User: What is the target?

Model: It is a plasmid stabilization protein from an Actinomycetota bacterium, possibly just one domain of it. The binding site spans a helix and the neighbouring loops and strands.

User: Here are the sequences, each numbered sequentially, with no antibody numbering scheme.

Target: MIYKVVFKGTTLKQLNRLPKADKARINAAIELLKTNPVPPAAKKLRDRPGYRIRVGNYRIIYHFEKSEIQILILKISHRKNVYQIN

Starting nanobody: DVQLVESGGGLVQPGGSLRLSCAYSGSIDRLLIADWYRQAPGKERELVAGIVISITGGADSTNYADSVKGRFTISRDSAKNTVYLQMNSLKPEDTAVYYCNAFLAARGRFYDYWGQGTQVTVSS

The predicted pose of the binder on its target:
């Protein structure tokens, strides 16, 4: 089963404006979600429906609908502690 | 943990060929992207070639710096956990330390790992 990815709001514009290397990493992580919407790297959000994954200095908030076979990219944001990534 | 080891560098005449290898090992869930970078003395590190690994059964996607298109080919052998850079028609301008970089899923997270580099010297 391969999910269709839908970018909500300004998230596609945000992604396309990122440095090339960062965009590539985020796209690769999203491609993984299409075959497994809850990979080991995903964490369920505590206070609302949805999940997050961290890719380098970025955090991606998403939701998926099994009945519609869709992944909704809801937010792409920077992490505050960018210099501490290993 | 994860380790990347480059090999295949050396001294070669202009017009010659070399094949670089990047062997990756350790607790890896999935390799997602492999890149080759290079850095010549006094210059910034630059992307040379990259491969985005298909996870849906389709073809991998490759990309190259303009300066190496048609001369360099990136490839992989998943059975050997190795990424290759075939370098043909080498020029003195290709002299640099070559680094492999892997973007991968491991231990519930996404990581970038770097090798230590391998020297390529093109000299007459």
């Amino acid at each position: 089963m391969i999910y269709k990815v839908v970018f909500k709001g300004t998230t596609l514009k945000q992604l396309n404006r990122l440095p090339k290397a960062d965009k590539a990493r985020i796209n690769a992580a999203i491609e993984l979600l299409k075959t497994n919407p809850v990979p080991p790297a995903a964490k369920k959000l505590r206070d609302r429906p949805g999940y997050r994954i961290r890719v380098g200095n970025y955090r991606i908030i998403y939701h998926f609908e099994k009945s519609e076979i869709q992944i909704l990219i809801l937010k792409i944001s920077h992490r505050k502690n960018v210099y501490q990534i290993n | 943990d994860v380790q990347l080891v480059e090999s295949g560098g050396g001294l070669v005449q202009p017009g010659g060929s070399l094949r670089l290898s990047c062997a990756y090992s350790g607790s890896i869930d999935r390799l997602l992207i492999a890149d080759w970078y290079r850095q010549a003395p006094g210059k910034e590190r630059e992307l040379v070639a990259g491969i985005v690994i298909s996870i849906t059964g389709g073809a991998d996607s490759t990309n190259y710096a303009d300066s190496v298109k048609g001369r360099f080919t990136i490839s992989r052998d998943s059975a050997k956990n190795t990424v290759y850079l075939q370098m043909n028609s080498l020029k003195p301008e290709d002299t640099a330390v070559y680094y492999c970089n892997a973007f991968l899923a491991a231990r519930g997270r996404f990581y970038d790992y770097w090798g230590q580099g391998t020297q390529v010297t093109v000299s007459s």

What kind of evidence is there?

Model: All structures and binding effects here are computed, and nothing has been measured. Each design is compared with the current lead, initially the starting nanobody. Swaps always refer to the nanobody.

User: What does F110Y do? In CDR3, F110 rests against target A29, L32, A41, I53 and V55.

Model: Predicted affinity is lower. No reliable pose emerges, but the added hydroxyl plausibly suits this nonpolar patch poorly.

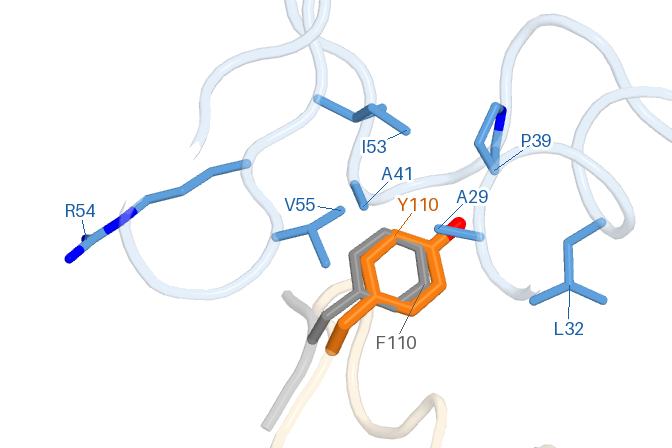
F110Y near target A29, L32, A41, I53 and V55, with the old side chain gray, the new one orange and target residues blue. The close-ups each come from a single predicted structure, whose polar contacts are dashed; the description keeps to bonds found in a majority of the models.

User: And F103I? This CDR3 phenylalanine lies against target R25, A28 and V55.

Model: The swap is predicted to weaken binding greatly. The pose is uncertain, though a shorter, branched side chain probably cannot replace the ring's flat surface.

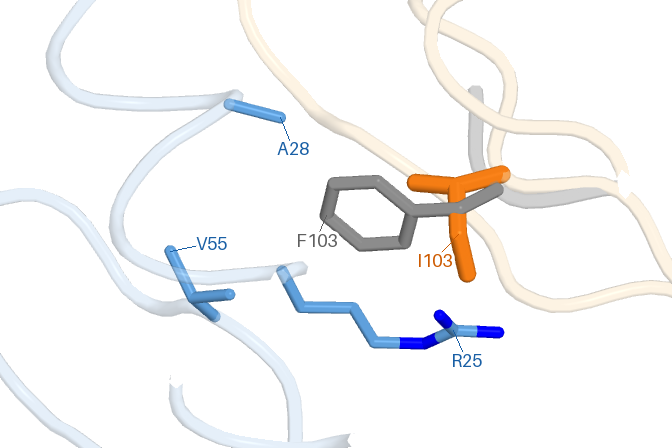
F103I laid onto the earlier pose, with target R25, A28 and V55.

User: What about A105L/Y111D? Neither CDR3 residue has a steady target contact.

Model: The pair gives a large predicted gain and becomes the current lead. L105 grazes target L32, P40 and A41, while D111 brushes target G56. Nanobody F110 also gains a backbone-to-backbone hydrogen bond with that glycine. The loop may sit better, but neither swap can be credited alone.

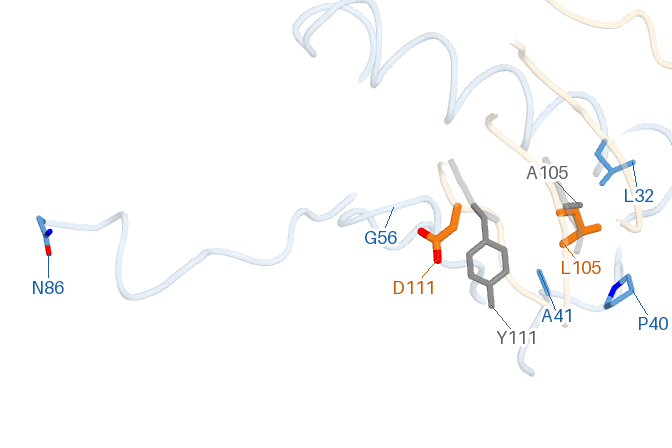
A105L/Y111D with target L32, P40, A41 and G56.

User: In this lead, CDR2's I55 contacts target E31. How does I55V fare?

Model: It is expected to enhance affinity, so it joins A105L/Y111D in the current lead. The valine meets both E31 and L32 of the target, suggesting that the smaller side chain settles more easily against the helix.

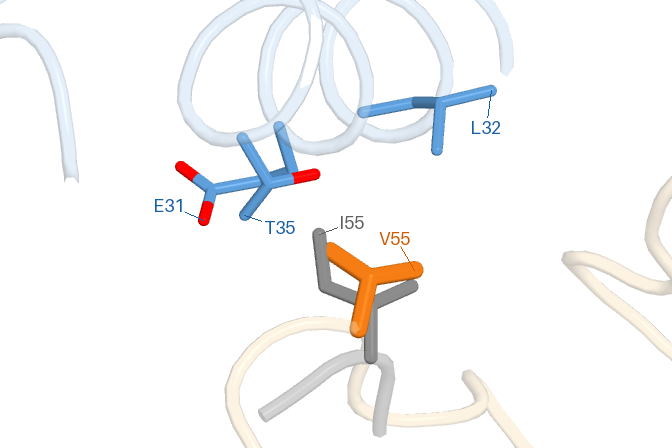
I55V beside target E31, L32 and T35.

User: What happens with R30I/F103Y? CDR1's R30 grazes target L32, and F103 covers target R25, A28 and V55.

Model: Predicted affinity is much lower. I30 packs against target L32, which nanobody V55 no longer contacts. Y103 keeps the ring's partners and adds a hydrogen bond to the target R25 backbone. These contacts don't reveal which swap is responsible.

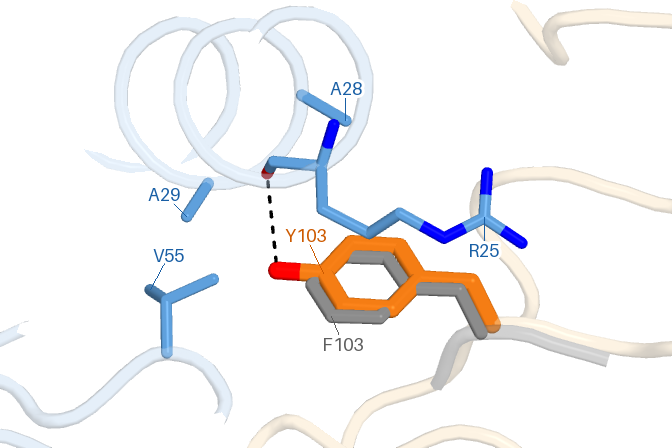
F103Y with target R25, A28, A29 and V55.

User: And F110L? The ring fills the nonpolar patch around target A29 and I53, and its backbone bonds to target G56.

Model: Predicted affinity is about the same, and the lead stays. Leucine retains only target A29 and I53, and nanobody V55 loses target L32. Given the tyrosine result, nonpolar character may matter more here than a ring.

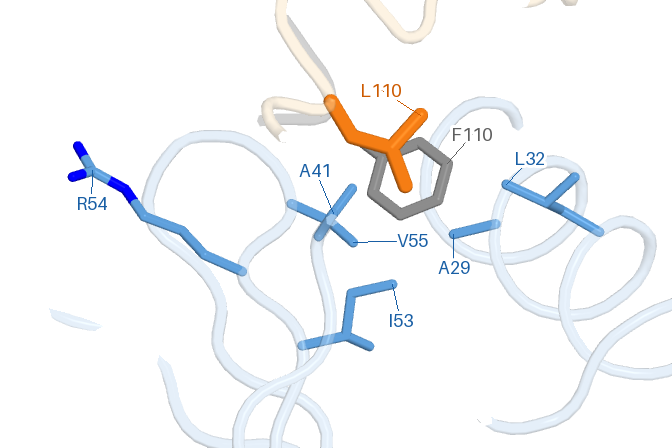
F110L among target A29, L32, A41, I53 and V55.

User: The nanobody's own L32, in CDR1, touches target A28. What does L32I do?

Model: It brings a large predicted loss. Isoleucine still touches target A28, but nanobody F103 no longer does, and new packing of nanobody R30 on target L32 and nanobody R109 on target R54 doesn't compensate. Branching nearer the backbone may disturb how the ring sits.

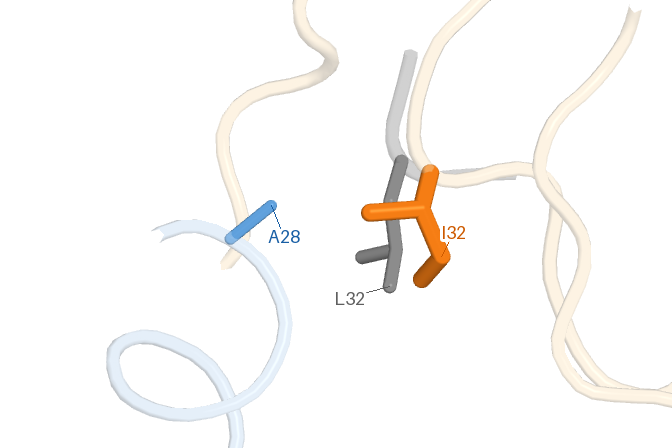
Nanobody L32I beside target A28.

User: How about G108A/D112N in CDR3? G108 skims target P40 and A41, and D112 forms a salt bridge with target R25.

Model: Predicted binding is essentially unchanged, so the pair isn't kept. A108 skims the same residues. N112 hydrogen-bonds to and packs against target R25, while nanobody D35 loses its salt bridge to that arginine. A neutral polar partner seems able to stand in for the charge.

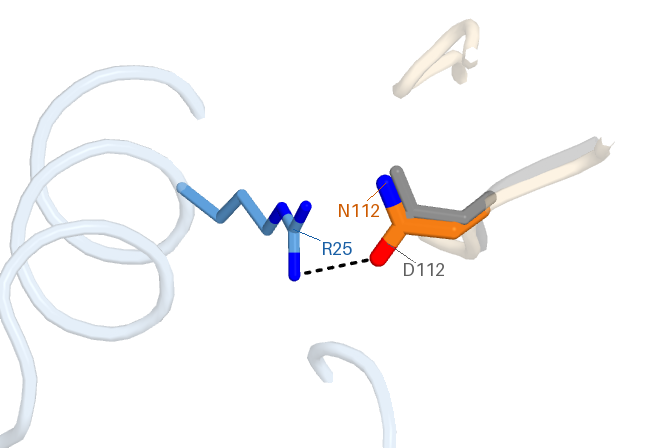
D112N beside target R25.

User: And F103I/D112Q? Both original residues contact target R25, and F103 also meets target A28 and V55.

Model: This is expected to reduce affinity sharply, and it yields no dependable pose. F103I alone already gives a large predicted loss, so little can be learned about the glutamine.

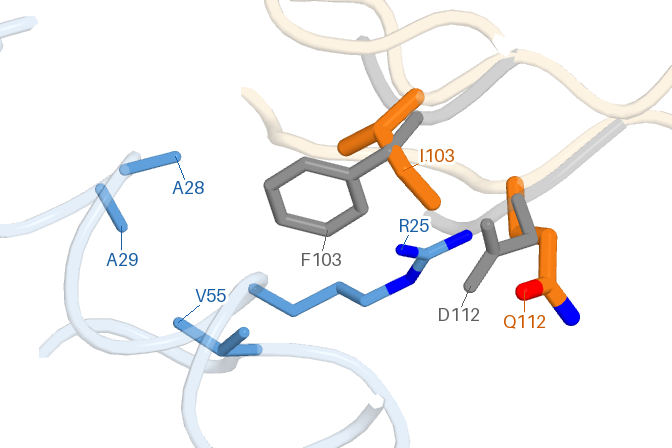
F103I/D112Q overlaid on the earlier pose, with target R25, A28, A29 and V55.

User: R30D reverses a charge that only lightly touches target L32. What follows?

Model: Predicted affinity hardly moves, and the lead stands. D30 packs against the same leucine. With a nonpolar partner, the sign of the charge apparently matters little.

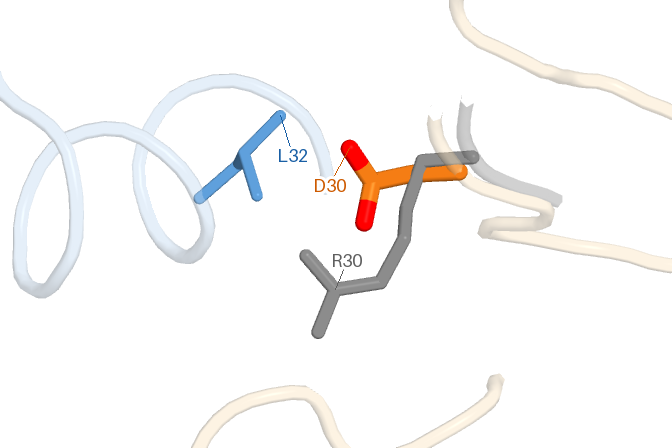
R30D next to target L32.

User: What about V55I/G108K? Nanobody V55 contacts target E31 and L32, while G108 brushes target P40 and A41.

Model: Together they are predicted to weaken binding. I55 keeps only target L32, and K108 leans on target P40. Undoing the earlier valine swap is a likely cause, although the lysine could contribute.

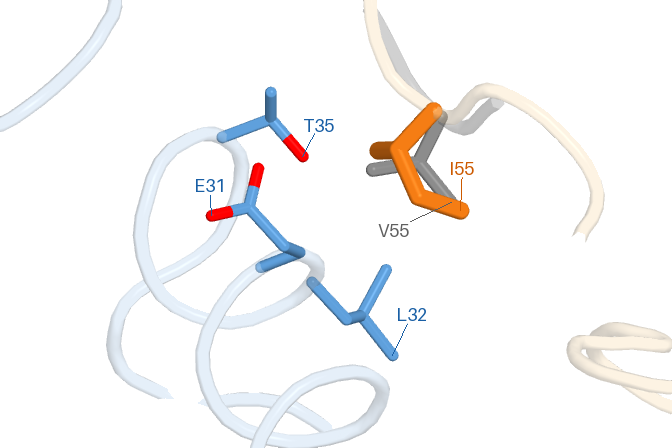
Nanobody V55I with target E31, L32 and T35.

User: What does F103Y do alone, where the ring meets target R25, A28 and V55?

Model: The predicted loss is large. Tyrosine keeps those contacts and hydrogen-bonds to the target R25 backbone, so the contacts don't explain it. Perhaps burying the hydroxyl costs more than the bond returns. This swap could account for the R30I/F103Y result too.

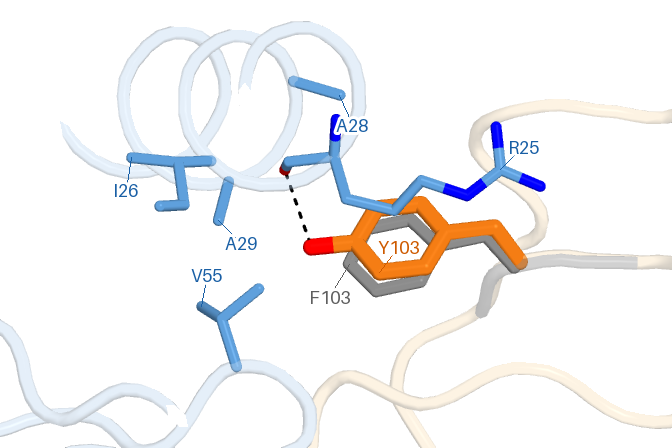
F103Y with target R25, I26, A28, A29 and V55.

User: And L32A/G108W? Nanobody L32 rests on target A28, and G108 lies lightly against target P40 and A41.

Model: Predicted affinity falls steeply. No trustworthy pose is found. Alanine may leave a gap, tryptophan may crowd the target loop, or both.

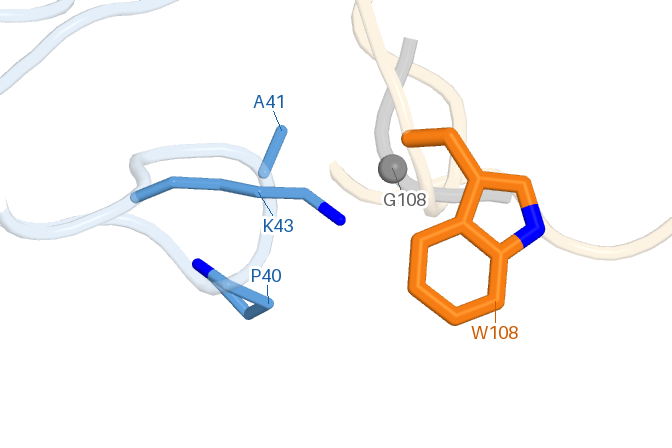
G108W near target P40, A41 and K43.

User: How does I33L/R109Y fare? CDR1's I33 contacts target A24, R25 and A28, and CDR3's R109 sits near the like-charged target R54.

Model: The pair is expected to reduce affinity. Y109 removes the like-charge pairing and packs on target R54, but L33 loses target A28. At target L32, nanobody R30 gains contact and V55 loses it. Poorer helix packing may outweigh any electrostatic relief, though the swaps aren't separated.

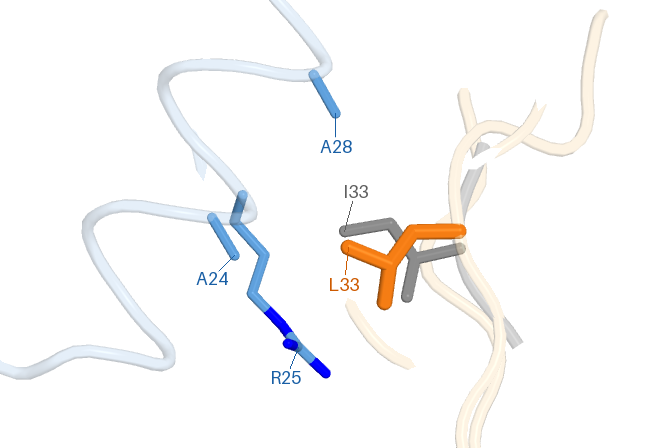
I33L against target A24, R25 and A28.

User: What about L32I/F103W? Both original residues touch target A28, with F103 also reaching target R25 and V55.

Model: Binding is predicted to weaken greatly, with no convincing pose. Tryptophan may be too bulky, but L32I alone could explain the result.

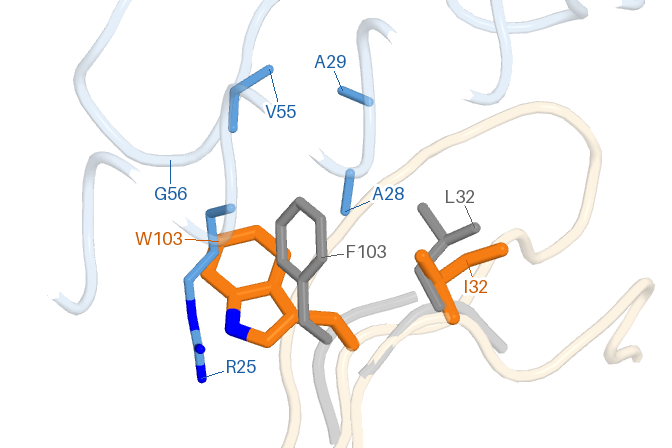
L32I/F103W placed on the earlier pose, with target R25, A28, A29, V55 and G56.

User: And D29S/L105I? CDR1's D29 grazes target P40, and L105 grazes target L32, P39, P40 and A41.

Model: Predicted affinity is lower. S29 packs on target P40, while I105 loses both prolines. Nanobody R109 gains packing and F110 a backbone hydrogen bond with target R54, but nanobody L32 loses target A28 and I33 loses target A24. The binder may shift away from the helix, through either swap.

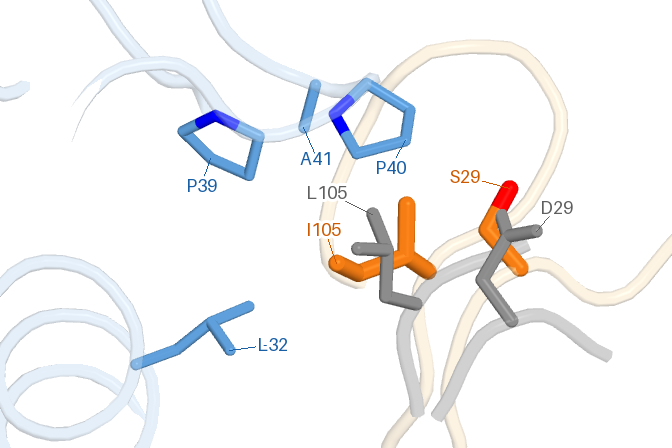
D29S/L105I with target L32, P39, P40 and A41.

User: What does G108R do, given the glycine's light contact with target P40 and A41?

Model: There is no appreciable predicted change, and it isn't adopted. Arginine lies against target P40, so there seems to be room for a long, flexible side chain. That points further toward V55I as the trouble in V55I/G108K.

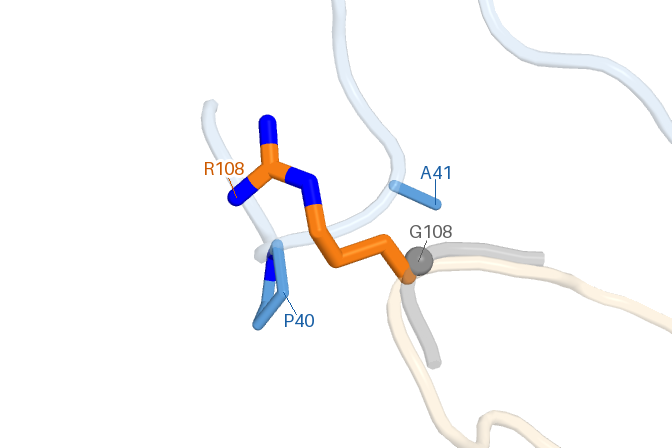
G108R beside target P40 and A41.

User: And G108A/D111P? G108 skims target P40 and A41, and D111 brushes target G56.

Model: The result is a large predicted loss. A108 keeps the light contacts, but P111 has no steady partner. Nanobody F110 loses its backbone bond to target G56, and nanobody L32 loses target A28. Since G108A appears in an earlier neutral pair, proline's constraint on the backbone is the likelier cause.

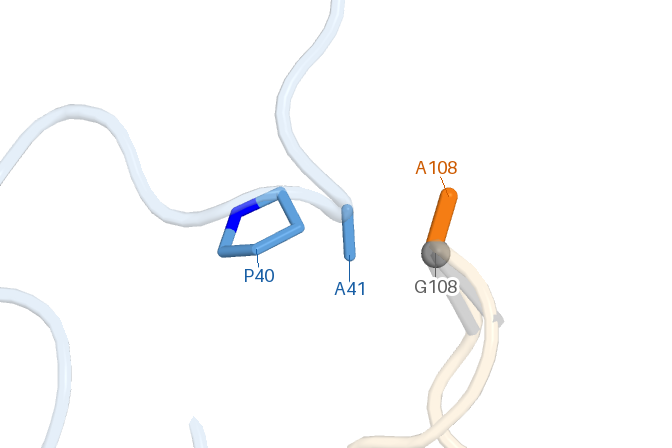
G108A beside target P40 and A41.

User: Which design comes out best overall?

Model: The one carrying I55V/A105L/Y111D. Its predicted affinity is much higher than the starting nanobody's, although confidence in the modelled interface is only moderate.

Final nanobody: DVQLVESGGGLVQPGGSLRLSCAYSGSIDRLLIADWYRQAPGKERELVAGIVISVTGGADSTNYADSVKGRFTISRDSAKNTVYLQMNSLKPEDTAVYYCNAFLLARGRFDDYWGQGTQVTVSS

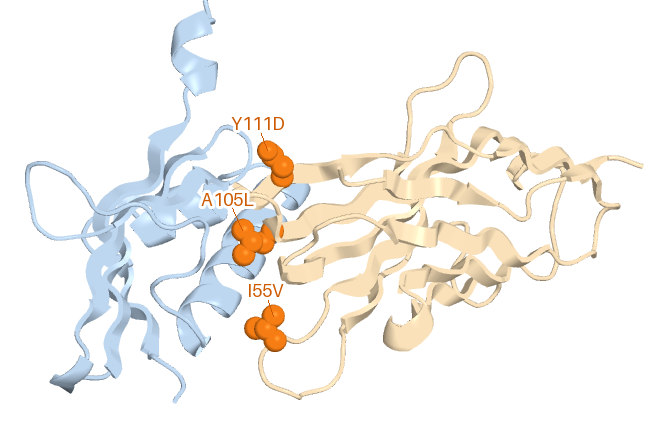
The whole final complex, with the target pale blue, the nanobody pale orange and side chains that differ from the start as orange spheres.

User: What does this target want from a binder?

Model: The predictions favor closely fitted nonpolar side chains against its helix. That means phenylalanine at nanobody position 103, leucine at 32 and, less certainly, isoleucine at 33, all around target A28. Valine suits nanobody position 55, beside target E31 and L32. Position 110 takes phenylalanine or leucine in the patch around target A29 and I53.

Target R25 has polar partners in nanobody D35, N101 and D112, though asparagine at 112 seems acceptable. Nanobody L105 and D111 are favored as a pair, which comes with the backbone bond from F110 to target G56. Nanobody positions 30 and 108 look more forgiving, accepting aspartate and arginine respectively.

The predictions argue against tyrosine at nanobody positions 103 or 110, isoleucine at 32 or 103, and probably proline at 111. Around target A28, even a conservative swap or one that adds a hydrogen bond can bring a large predicted loss.